# Nanobody variants against a bacterial EVE domain-containing protein

The surface covered by this nanobody lay near the N-terminus of its target, a bacterial EVE domain-containing protein. It ran from a loop across a short helix to a strand and the loop beyond, mixing charged side chains, aromatic residues and exposed backbone.

Target sequence: MNYWLLKTEPETFSWADLARDKKASWDGVRNFKARSNLKAMKKGDWAFIYHTGDEKSVVGIAEVAKEFYPEPKDPDWVQVDLKPVRPLAAPVSLATIKADKTLAEMILVKVARLSVQPVKAEEFNRIVHLSEK

Starting nanobody (VHH, 123 residues): QVQLQESGGGLVQPGGSLRLSCAASGFTISDYAVGWVRQAPGEGREWVSAIKWDNGKPYYADSVKGRFTIARDNVKNTLYLLMDSLKSDDTAVYYCARRDSLKVGLYSSYDYWGQGTQVTVSS

Residues are numbered sequentially along each chain, without an antibody numbering scheme. In the starting design, the binder's CDR2 met the target between P10 and R20, while CDR3 touched T12 and F13 and followed the stretch from D21 to D27. All structures were predicted, and every binding outcome was computed from them rather than measured. Each trial placed one mutation in the parent, meaning the best design up to that point.

## 1. K to N at position 52

This mutation replaced a CDR2 lysine that formed a salt bridge with target D17, hydrogen-bonded to S14 and the P10 backbone, and rested against E11. Once it was introduced, the predicted interaction with the target weakened sharply. The variant had no reliable pose from which to read contacts. Asparagine is shorter and uncharged, so it probably could not span the same partners or pair with the aspartate.

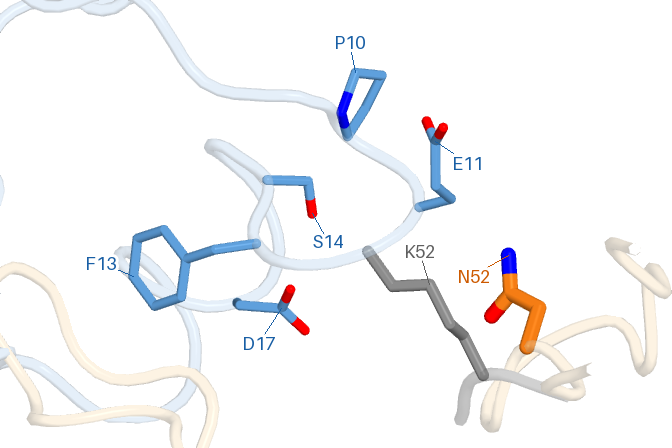
K to N at position 52, overlaid on the parent's pose, with the old side chain in gray, the new one in orange and target P10, E11, S14 and D17 in blue. In every panel, a dashed line is a polar contact in that particular model; the text follows the consensus of the predictions, so the two can differ.

## 2. S to Y at position 101

Tyrosine replaced S101 of CDR3, which hydrogen-bonded to D21 on the target helix. For this binder, the mutation was predicted to hinder binding. The tyrosine's contacts were uncertain, but its ring may have been too bulky for a site so close to the helix.

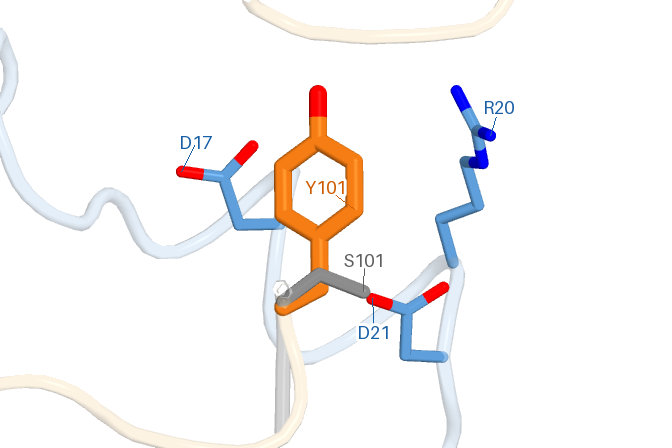
S to Y at position 101, beside target D17, R20 and D21.

## 3. R to E at position 99

R99 of CDR3, which hydrogen-bonded to the backbone of target T12, became glutamate. The bottom line was much poorer predicted binding, with no dependable model of the complex. Glutamate cannot donate that hydrogen bond, and its negative charge was probably unwelcome near a target loop carrying E9 and E11.

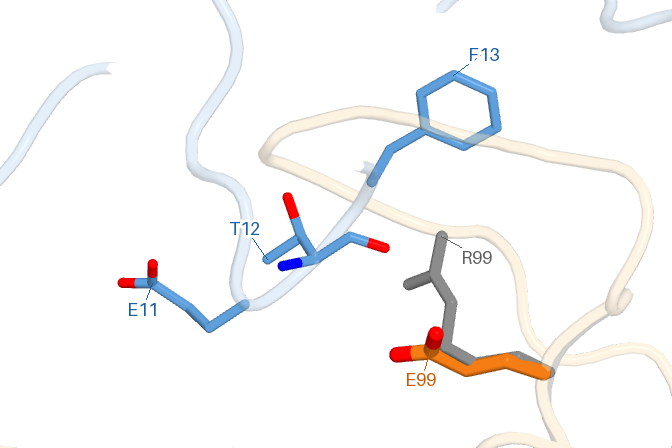
R to E at position 99, overlaid on the parent's pose, with target E11, T12 and F13.

## 4. W to E at position 53

The CDR2 tryptophan lay against target A16 and R20 and hydrogen-bonded to D17. When glutamate took its place in the parent, modelled binding was greatly weakened. No bound arrangement could be trusted. The mutation likely removed a broad cover from the helix while setting a like charge beside target D17.

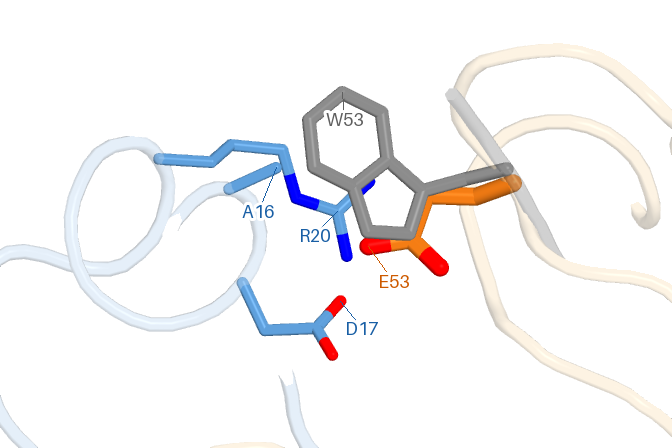
W to E at position 53, overlaid on the parent's pose, with target A16, D17 and R20.

## 5. V to L at position 104

V104 of CDR3 nestled against target F13 and W26, while its backbone hydrogen-bonded to D27 and to the backbone of S25. Leucine, when placed there, shifted predicted binding strongly for the worse and left the pose uncertain. Both residues are hydrophobic, which suggested a problem of shape: a longer side chain could have pushed the loop away from its hydrogen-bonding partners.

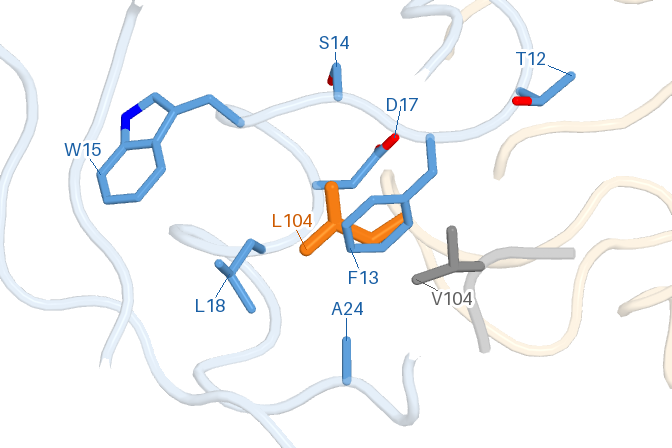
V to L at position 104, overlaid on the parent's pose, with target F13, D17, L18 and A24.

## 6. G to L at position 105

The backbone of G105 in CDR3 hydrogen-bonded to target D27. Once leucine was introduced here, the computed interaction became far weaker, and no new contacts could be assigned. Glycine fits tight spaces and adopts backbone angles that other residues resist, and the loop may have needed either property.

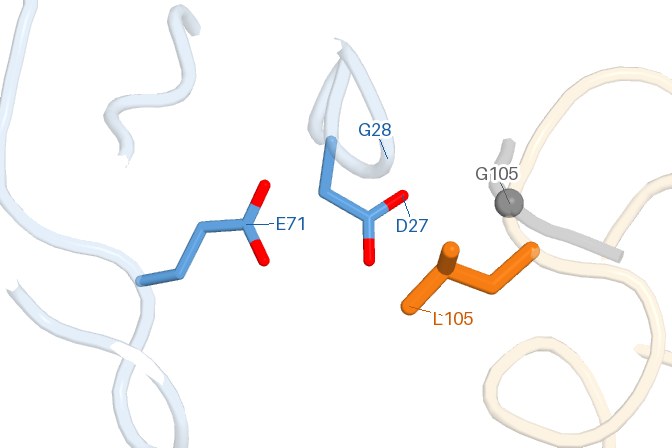
G to L at position 105, overlaid on the parent's pose, with target D27, G28 and E71.

## 7. G to Y at position 105

The same glycine, with its backbone bond to target D27, was changed to tyrosine. This mutation severely hindered predicted binding. The model did not settle on a credible pose, and an aromatic ring with a hydroxyl apparently could not make up for losing glycine's compactness or flexibility.

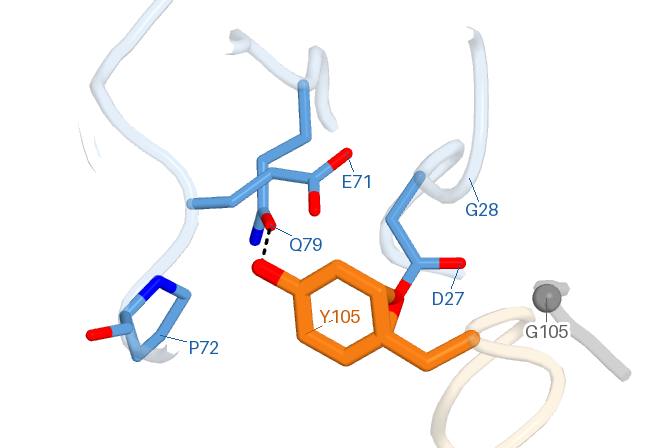
G to Y at position 105, with target D27, G28, E71, P72 and Q79.

## 8. G to H at position 105

Histidine was next to replace the binder's G105 beside target D27. The result was far poorer modelled binding, again without a clear pose. Aliphatic, aromatic and polar replacements had fared alike, pointing to limited room or backbone geometry, although no small replacement was tested.

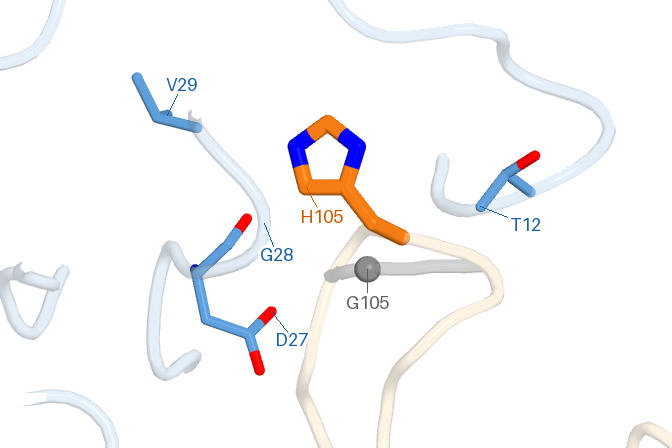
G to H at position 105, with target T12, D27, G28 and V29.

## 9. R to P at position 99

This trial returned to binder R99 and its hydrogen bond to the target's T12 backbone. When proline was introduced, predicted binding was weakened, and the contacts could not be established. The loss was smaller than with glutamate, perhaps because proline removed the positive charge without adding a negative one.

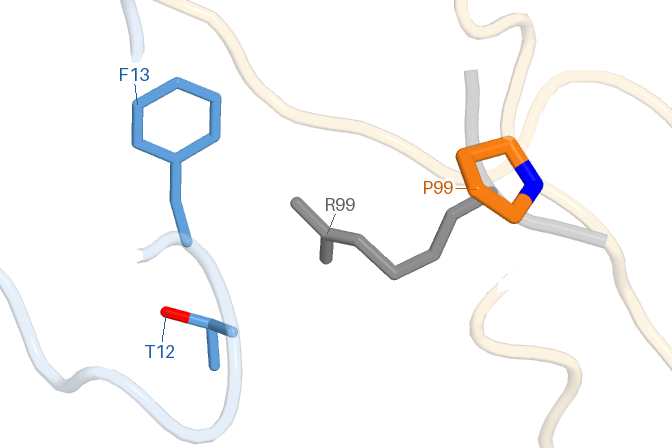
R to P at position 99, overlaid on the parent's pose, with target T12 and F13.

## 10. V to F at position 104

Phenylalanine replaced the binder valine that touched target F13 and W26 and made backbone bonds to S25 and D27. Placed in the parent, it caused a large unfavorable shift in computed binding. No trustworthy pose emerged. Together with the leucine result, this suggested a snug site with little room beyond what valine filled.

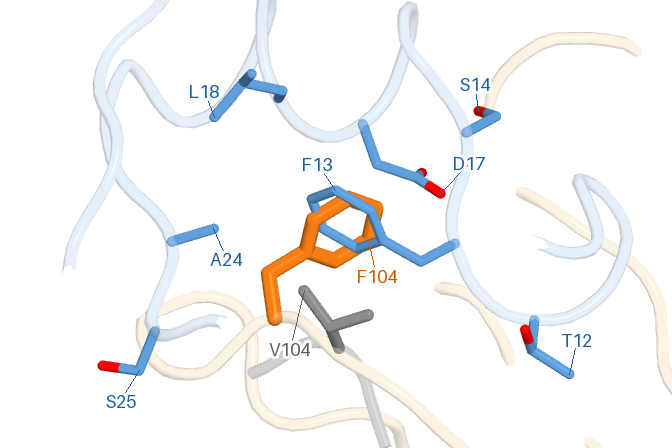
V to F at position 104, overlaid on the parent's pose, with target F13, L18, A24 and S25.

## 11. L to W at position 102

L102 of CDR3 leaned on target D21 and K23 and paired backbone to backbone with S25. Once tryptophan was introduced, the predicted interaction weakened. Its placement was uncertain, but a rigid, largely nonpolar ring may have been a poor match for these charged neighbors.

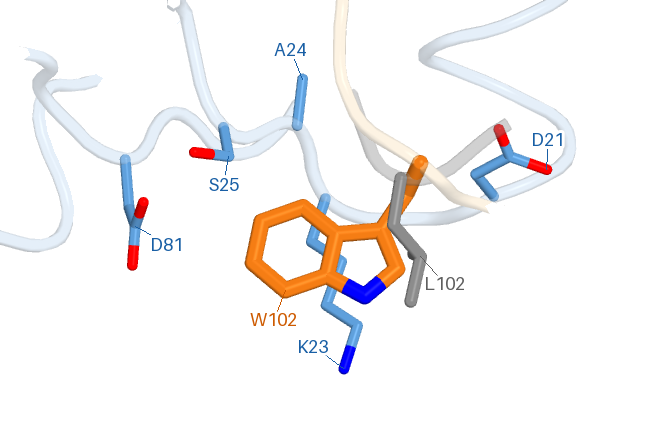
L to W at position 102, with target D21, K23, A24, S25 and D81.

## 12. S to D at position 101

Aspartate replaced the binder serine that hydrogen-bonded to target D21. For this binder, the mutation was expected to hinder binding greatly, and it yielded no reliable complex. Repulsion from target D17 and D21 was a plausible cause, and would explain why aspartate cost more than the larger but neutral tyrosine.

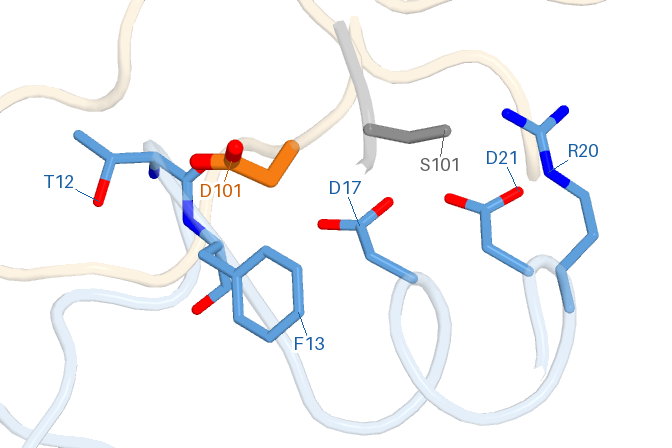
S to D at position 101, overlaid on the parent's pose, with target D17, R20 and D21.

## 13. L to R at position 102

Binder L102, in contact with target D21, K23 and the S25 backbone, became arginine. The bottom line was greatly improved predicted binding, and this variant became the parent.

R102 kept the D21 contact and the backbone pairing with S25 but no longer touched K23. Next door, binder S101 gained contact with target D17 and a hydrogen bond to R20. A flexible, positive side chain probably suited the acidic face of the helix better than leucine or tryptophan. No salt bridge to R102 appeared, however, so the contacts only partly explained the size of the gain.

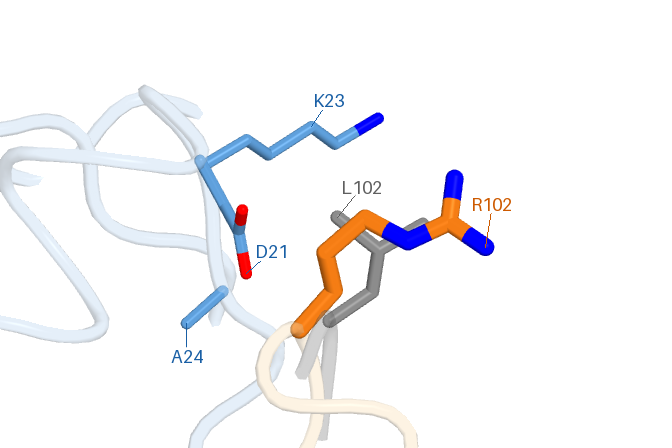
L to R at position 102, with target D21, K23 and A24.

## 14. A to N at position 33

A33 of CDR1 had no consistent contact with the target. When asparagine was introduced there, modelled binding improved, and the mutation was carried forward alongside R102.

N33 hydrogen-bonded to target D17, joining binder K52 and W53 around that aspartate, while binder S101 lost its bond to target R20. The amide could reach and donate to a carboxylate as alanine could not, which seemingly outweighed that loss.

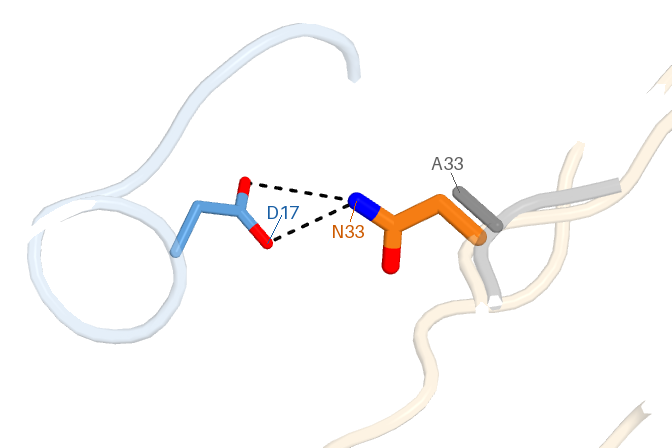
A to N at position 33, with target D17.

## 15. W to D at position 53

Binder W53 covered target A16 and R20 and hydrogen-bonded to D17. Aspartate, when placed there, shifted predicted binding steeply downward and left no convincing pose. As with glutamate, the likely causes were lost packing and repulsion from target D17, which these mutations could not separate.

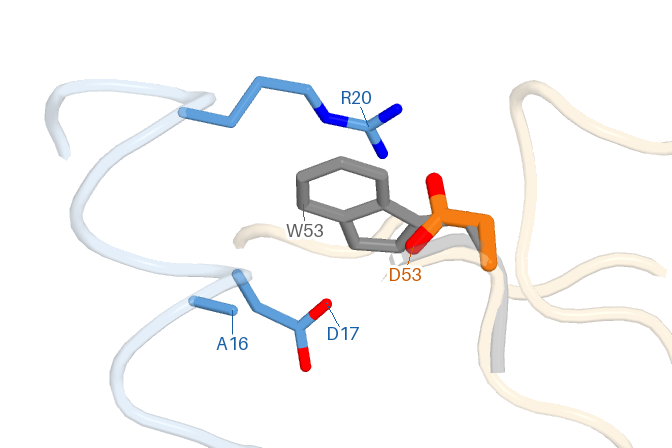
W to D at position 53, overlaid on the parent's pose, with target A16, D17 and R20.

## 16. L to R at position 106

L106 of CDR3 rested against target T12. Once arginine was introduced, the computed interaction strengthened, and R106 joined N33 and R102 in the parent.

The arginine exchanged the T12 contact for a salt bridge with target E9. Binder K52 and Y59 gained packing against target P10, and binder S101 regained its bond to target R20, while binder R99 lost its bond to the target's T12 backbone. The new charge pair was the likeliest source of the gain. That particular R99 hydrogen bond appeared to be dispensable.

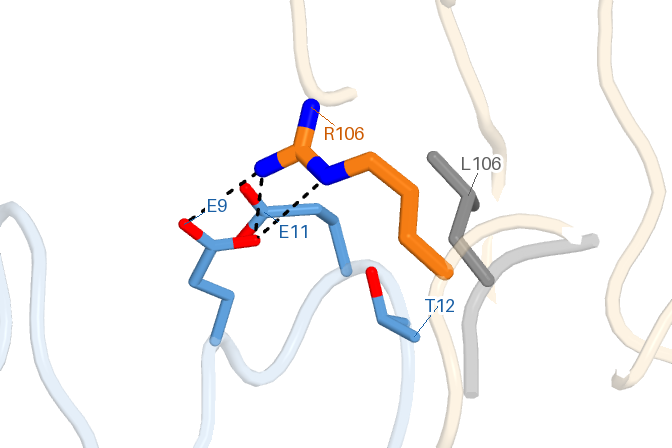
L to R at position 106, with target E9, E11 and T12.

## 17. D to Y at position 54

Tyrosine replaced D54 of CDR2, which touched target A16. For this binder, the mutation was predicted to hinder binding severely, so the parent was kept.

Y54 lay against both S14 and A16 of the target, but binder K52 lost its hydrogen bond to S14. The ring may have crowded the lysine's polar network, costing more than the extra packing returned.

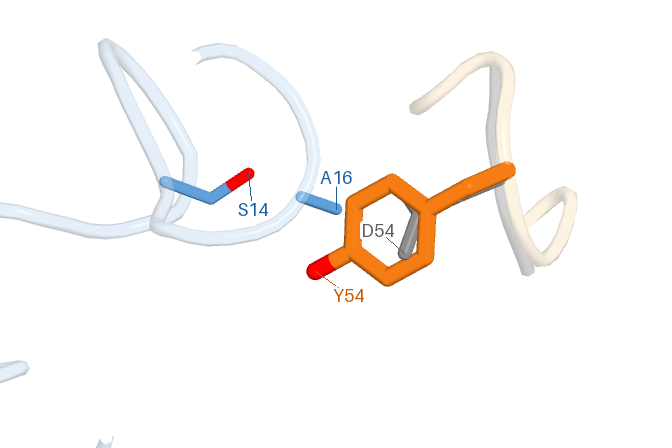
D to Y at position 54, with target S14 and A16.

## The resulting design

The best design carried three mutations: A to N at position 33, L to R at position 102 and L to R at position 106. Its predicted binding was far better than that of the starting nanobody, and its interface was modelled with confidence.

Final sequence: QVQLQESGGGLVQPGGSLRLSCAASGFTISDYNVGWVRQAPGEGREWVSAIKWDNGKPYYADSVKGRFTIARDNVKNTLYLLMDSLKSDDTAVYYCARRDSRKVGRYSSYDYWGQGTQVTVSS

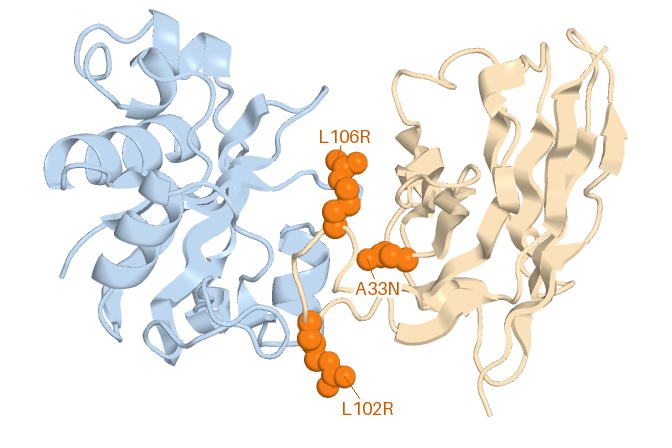
The whole final complex, with the target in pale blue, the binder in pale orange and the side chains that differ from the start as orange spheres.

## What this target wants from a binder

The predictions favored positive charges and hydrogen-bond donors facing the target's acidic residues. Target D17 was the hub, engaged by a lysine at binder position 52, a tryptophan at 53 and an asparagine at 33. Arginine was preferred at binder position 102 beside target D21, at 106 within reach of target E9, and at 99 beside target T12.

Where CDR3 ran close to the target, the predictions favored compact residues: serine at 101 against the helix, valine at 104 against target F13 and W26, and glycine at 105. Backbone hydrogen bonds from binder positions 102, 104 and 105 tied this stretch to target S25 and D27.

The changes to avoid, on these predictions, were acidic side chains at binder positions 53, 99 and 101, a shorter neutral residue at 52, proline at 99, extra bulk at 101, 104 and 105, and large aromatic rings at 54 and 102.